# Reading a minibinder interface on a thioredoxin-like protein

## The starting design

The starting design is a helical minibinder of 66 residues, modelled with helices 1 and 3 against a thioredoxin-like protein from Flavobacterium.

Target: MKNMTLVLLFVATMPGYSQTWKTNLKDAFKEASVSGKEVLLFFSVSETCETCDQLEEKVFKSPAFRDFASENYILVKQDFNSGKSDNMEENLLIVEKYNKDGFFPLVVVINKNTKVLGQIGVYKNESPSEYVAKLQSFSKT

Starting binder: QDAVERIRALLYRFLKSDDEDLDKVAEELEGISKEFKDITDTRDRESFRFYLETAITLLERKRRRQ

The predicted pose of the binder on its target:
Amino acid sequence: MKNMTLVLLFVATMPGYSQTWKTNLKDAFKEASVSGKEVLLFFSVSETCETCDQLEEKVFKSPAFRDFASENYILVKQDFNSGKSDNMEENLLIVEKYNKDGFFPLVVVINKNTKVLGQIGVYKNESPSEYVAKLQSFSKT
Amino acid sequence: QDAVERIRALLYRFLKSDDEDLDKVAEELEGISKEFKDITDTRDRESFRFYLETAITLLERKRRRQ
């Protein structure tokens, strides 16, 4: 008795990589304080900023990034599409502090003590592993 | 000094103030908006557009609260 359908379903249903992007930076720092992880803060304007959308699609959805991020980061996305967020005023204060030039995309790595460890601006179509290597460099000294 | 710095400064002054004259802010935004045509750098144009559109949205939201 052969269940070849079960074998195909197992292969087609690879364990899903789940990652959660918060929208509240204050909550992210609370979790970072408990877990010892750093905060990755991603500034985006979805649907308007093509390179923001490419960064998400090519890097942030990749297995290499998801595996690395799950062990190292509390992920926060500040997305300014449409401008209809109820948190607009609070989010603009976050821009003033961490994205002083108002550029998108911007990725900022912040430790649990709110110190900026590094940032990556322009997305230059780095591979997932190249991008992760840049992120790793911020924590090495 | 440049137009991006002026619109950013206006936005954050406006954000942090609860009692600005909204018609005066609208006039300032209209005046600054005319500087967009003189900005040639692509990144400066993107930053200017972000700050200007955001300031206009904030103005609309503050008017609805009155």

Binder Y12, L15, T54, T57 and L58 rest on a target helix spanning M88 to E96. Binder F50 meets target F80 and F104, while S47 and Y51 hydrogen-bond to the target loop at K100 to G102.

All structures and binding outcomes here are computed estimates, and none has been measured. Each trial mutates the binder and is compared with the working design, the best so far. Mutations carry forward only where stated.

## The contact faces of helices 1 and 3

Q: In trial 1, does the K16Y, L58R variant bind less well than the working design?

A: Yes, it is predicted to bind far less well, and no reliable complex emerges. Tyrosine cannot reproduce K16's salt bridge to target E96, and arginine replaces a leucine lying against target E89. Either could be responsible.

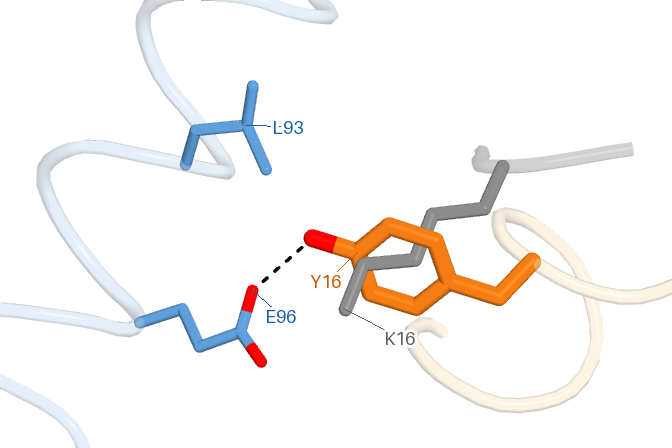
K16Y beside target L93 and E96, with the old side chain gray, the new one orange and target residues blue. In every panel, a dashed line is a polar contact in that particular model; the description keeps to bonds found in a majority of the models.

Q: In trial 2, how do Y12R and R43H affect binding?

A: Very unfavourably in the prediction, which leaves the binder's placement uncertain. Y12 lay against target L92 and E96, hydrogen-bonding to their backbone, and R43 rested on target F103. Arginine may suit the nonpolar L92 poorly, and histidine may fall short of F103.

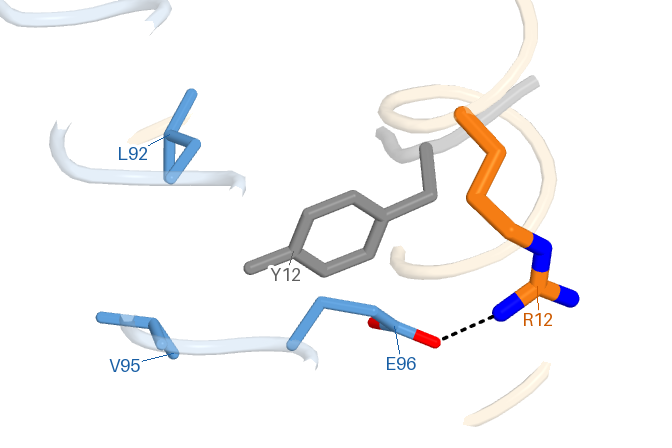
Y12R with target L92, V95 and E96.

Q: In trial 3, do L11E, L15N, F50M and R61A improve complementarity?

A: No, modelled binding worsens sharply, without a dependable pose. Polar groups replace leucines near target L92, the ring facing target F80 and F104 disappears, and alanine cannot make R61's hydrogen bond to the target S85 backbone. These effects cannot be separated.

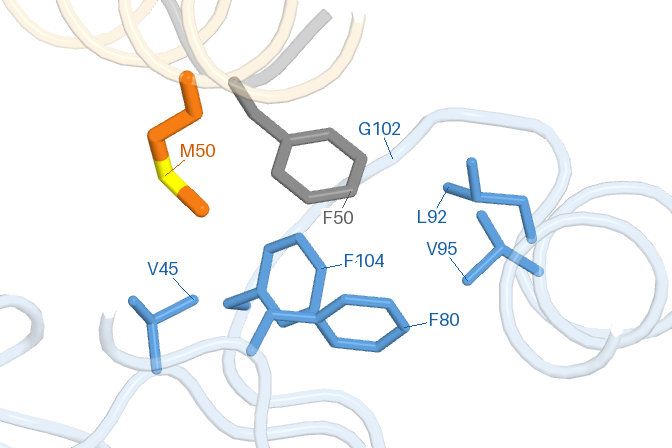
F50M laid onto the earlier pose, near target F80, L92, V95 and F104.

Q: In trial 4, do L15Q and F50K tighten or loosen binding?

A: They loosen it greatly, by the look of the prediction, and the complex is unresolved. L15 touched target E89, L92 and L93, and F50 sat among aromatic rings. Burying an amide or a charge on such largely nonpolar surfaces is probably costly.

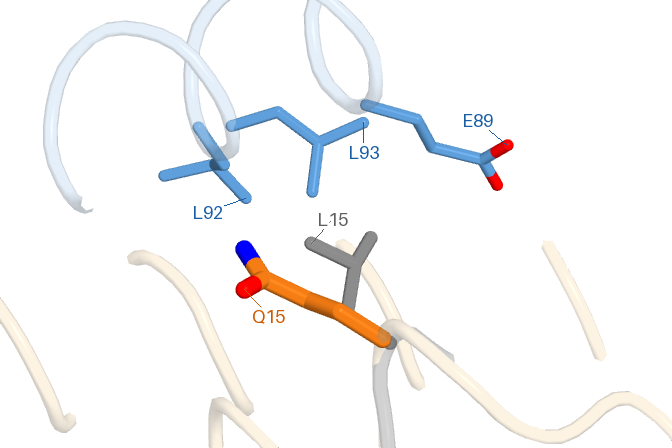
L15Q laid onto the earlier pose, with target E89, L92 and L93.

Q: In trial 5, do L11I and R65K raise, lower or preserve binding?

A: They lower predicted binding steeply, leaving no trustworthy pose. L11 only grazed target L92, and R65 formed a salt bridge with target E89. Both mutations are conservative, and the contacts do not explain so large a drop.

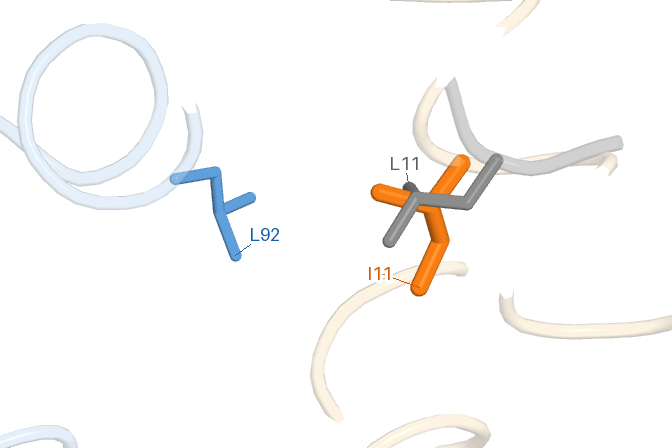
L11I beside target L92.

## Facing the target's helix and loops

Q: In trial 6, does the Y12M, Y51F, T57E, R64A variant bind less well?

A: No, it is predicted to bind better. Both tyrosines' hydrogen bonds to the target backbone go, but M12 lies against target E96 and F51 against target D101 and G102. E57 keeps threonine's contact with target M88, and position 64 stays clear of the target. Nonpolar packing may serve in place of those bonds, though no mutation is isolated. All four enter the working design.

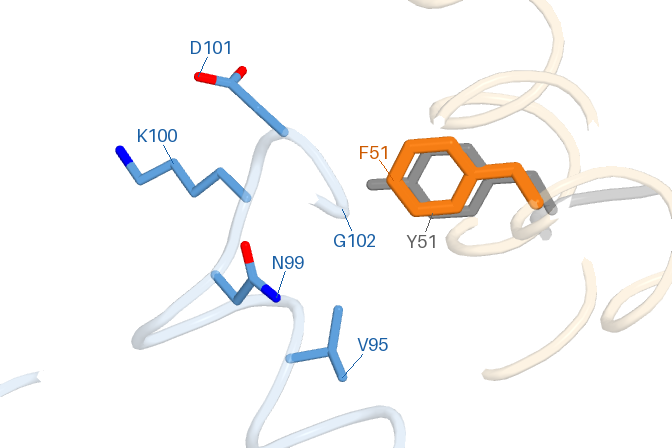
Y51F near target V95, K100, D101 and G102.

Q: In trial 7, what is the effect of L11G, F50I, E57V and R61F?

A: Computed binding suffers badly, and the binder finds no convincing placement. Glycine removes the side chain now resting on target L92, and isoleucine replaces the ring against target F80, G102 and F104. Both residues at 57 and 61 had touched target M88, and phenylalanine cannot supply R61's hydrogen bond. Any of these changes might matter.

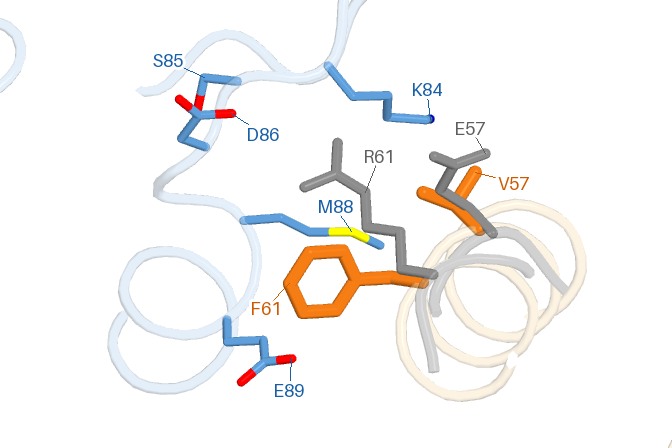
R61F and E57V laid onto the earlier pose, near target S85, M88 and E89.

Q: In trial 8, do F50Y and R65K improve complementarity?

A: No, predicted binding is much worse. Y50 still meets target F80 and F104 and hydrogen-bonds to the F80 backbone, but loses target G102. K65 lets go of target E89. The hydroxyl may fit this nonpolar site poorly, although R65K also featured in trial 5's drop.

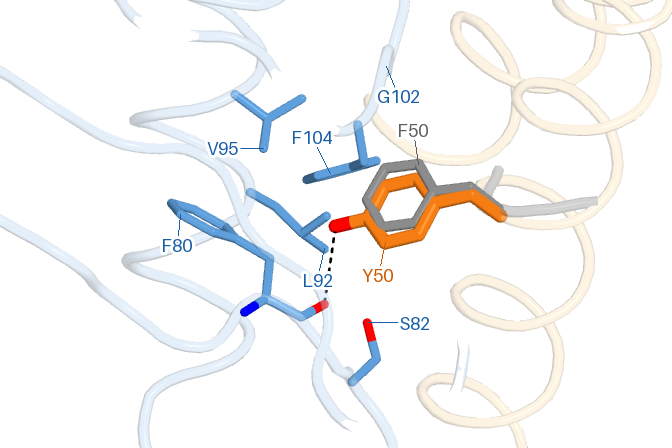
F50Y among target F80, V95, G102 and F104.

## Around binder position 15

Q: In trial 9, do L15V and S47A tighten or loosen binding?

A: Seemingly neither, according to the model. The smaller valine still reaches target E89, L92 and L93. Alanine gives up serine's hydrogen bonds to the backbone of target D101 and G102 but stays against target F103, so those bonds may contribute little.

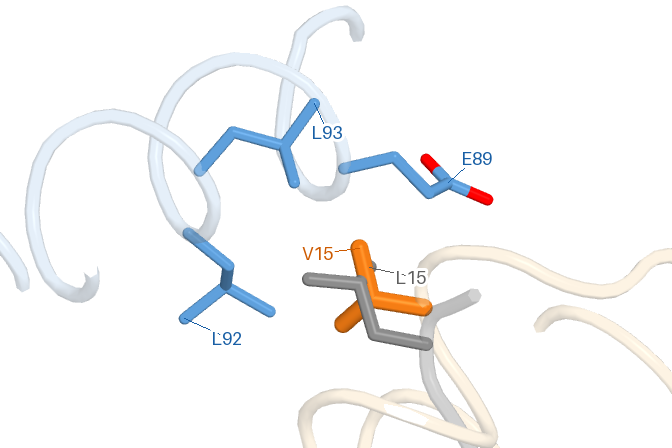
L15V with target E89, L92 and L93.

Q: In trial 10, do R8Y, L11M, M12F and L15R raise, lower or preserve binding?

A: They lower it greatly in the prediction. Y8 gains contacts with target E96 and K100, and M11 keeps target L92, but F12 only brushes target E96. R15 forms salt bridges with target E89 and E96 while leaving L93, and binder K16 loses its own bridge to E96. New charge pairs apparently fail to compensate for disturbed packing.

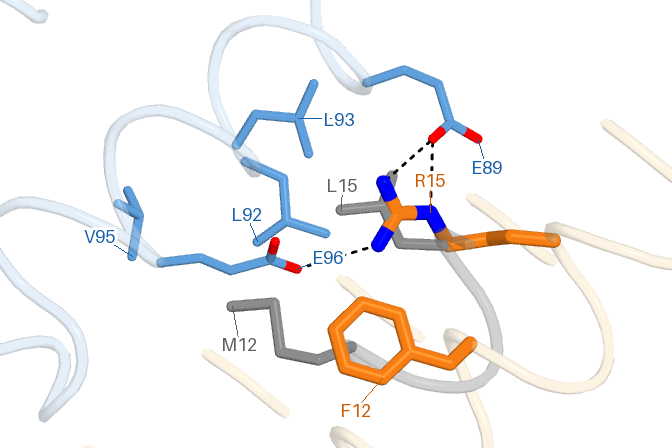
L15R and M12F near target E89, L92, L93 and E96.

Q: In trial 11, does the L15V, F36E variant bind less well?

A: No, its predicted binding is better. V15 keeps leucine's partners, and position 36, on helix 2, makes no lasting target contact before or after. Elsewhere, binder M12 reaches target L92, and R8 pairs with target D101 despite nearing the like-charged K100. Since L15V with S47A was neutral, F36E may help indirectly, but neither is tested alone. Both are carried forward.

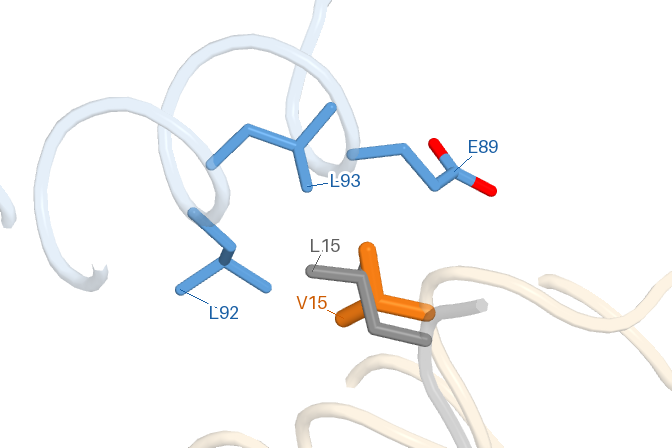
L15V against target E89, L92 and L93.

## Along helix 3

Q: In trial 12, how do A9D and T54Q affect binding?

A: Favourably: modelled binding improves. T54 touched target L92, and the longer glutamine spans both M88 and L92. Binder M12 gains target L93, and F50 trades target G102 for V95. Position 9 remains out of contact, so the added reach at 54 is a plausible but unproven cause. Both join the working design.

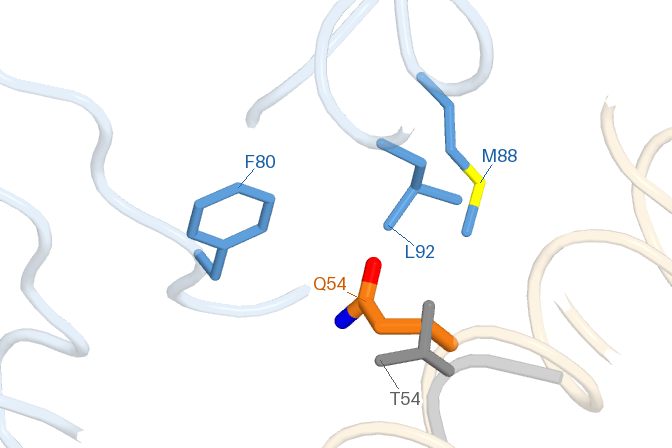
T54Q with target F80, M88 and L92.

Q: In trial 13, do F50H and K62R improve complementarity?

A: No, computed binding falls sharply. R62 turns a glancing contact with target E89 into a salt bridge, while H50 keeps target F80 and F104 but loses V95. The smaller, more polar ring is the likelier culprit, in line with earlier results at position 50.

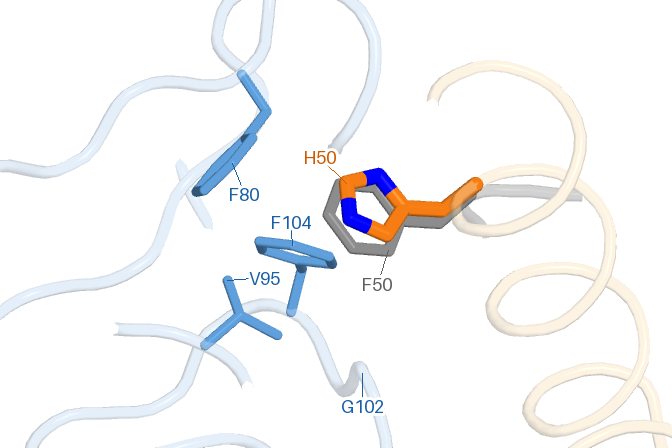
F50H among target F80, V95, G102 and F104.

Q: In trial 14, do D2S, D44E, S47A and R65A tighten or loosen binding?

A: Neither, as far as the prediction shows. Position 2 stays off the target, and position 44 still skims target F103. A47 swaps a hydrogen bond to target D101 for packing against G102, keeping F103. A65 drops the salt bridge to target E89.

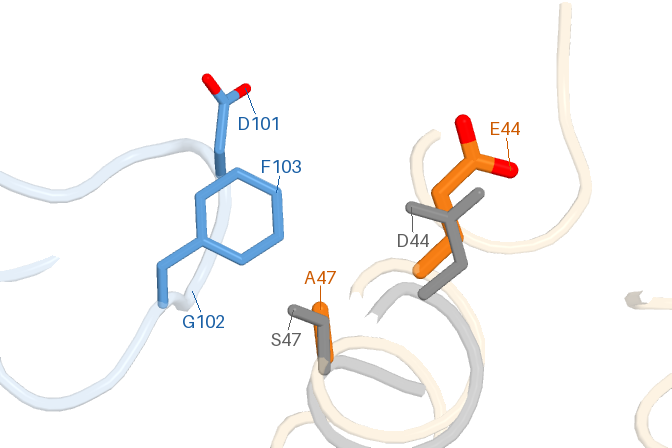
S47A and D44E near target D101, G102 and F103.

Q: In trial 15, do S47A and R65A alone raise, lower or preserve binding?

A: They roughly preserve predicted binding, with the same changes at 47 and 65. The hydrogen bond and salt bridge both look dispensable, so losing that bridge is unlikely to explain trials 5 and 8 by itself.

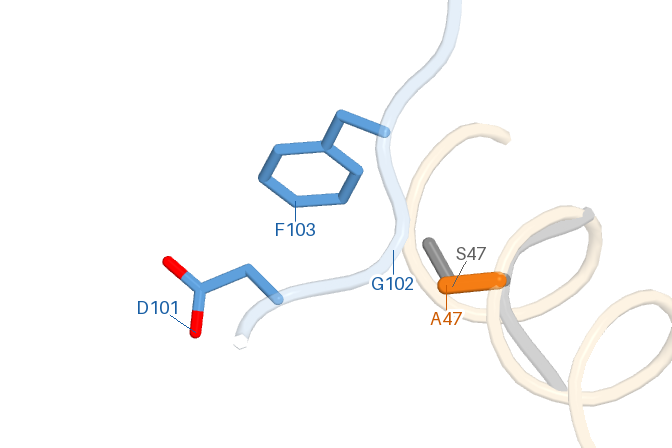
S47A with target D101, G102 and F103.

Q: In trial 16, does the R8K, D44Y, L58Q, R61K variant bind less well?

A: Yes, far less well in the model. Y44 settles on target F103, and Q58 adds a hydrogen bond to target E89. However, K8 loses the salt bridge to target D101, and K61 abandons target S85 and M88 to pair with E89. Binder Q54 also leaves M88. Thinner coverage of that methionine may contribute.

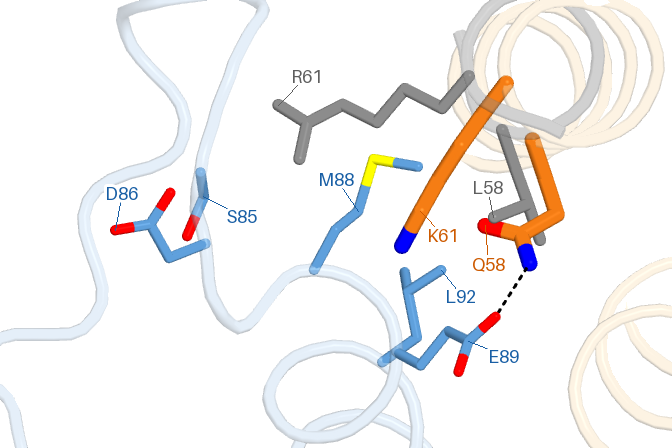
R61K and L58Q near target S85, M88, E89 and L92.

## The final design

The best design comes from trial 12 and carries A9D, Y12M, L15V, F36E, Y51F, T54Q, T57E and R64A. It is predicted to bind far better than the start, with a confidently modelled interface.

Final binder: QDAVERIRDLLMRFVKSDDEDLDKVAEELEGISKEEKDITDTRDRESFRFFLEQAIELLERKRARQ

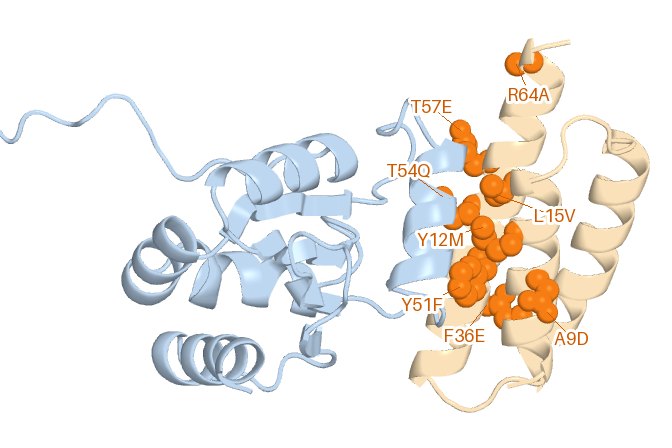
The final complex, with the target pale blue, the binder pale orange and side chains that differ from the start as orange spheres.

## What this target wants

The predictions favor nonpolar packing on target L92 and L93, supplied by binder L11, M12 and valine or leucine at 15. They favor phenylalanine at binder position 50, against target F80, V95 and F104, and accept it at 51, against the target loop. Binder Q54, E57, L58 and R61 cover target M88.

The best design also keeps binder R8 paired with target D101, K16 paired with target E96, and R61 bonded to the target S85 backbone. Binder positions 47 and 65 tolerate alanine.

The predictions argue against replacing F50, putting polar or charged residues at 15, or trading packing for extra salt bridges. Every mutation was tried alongside others, so these preferences remain inferences.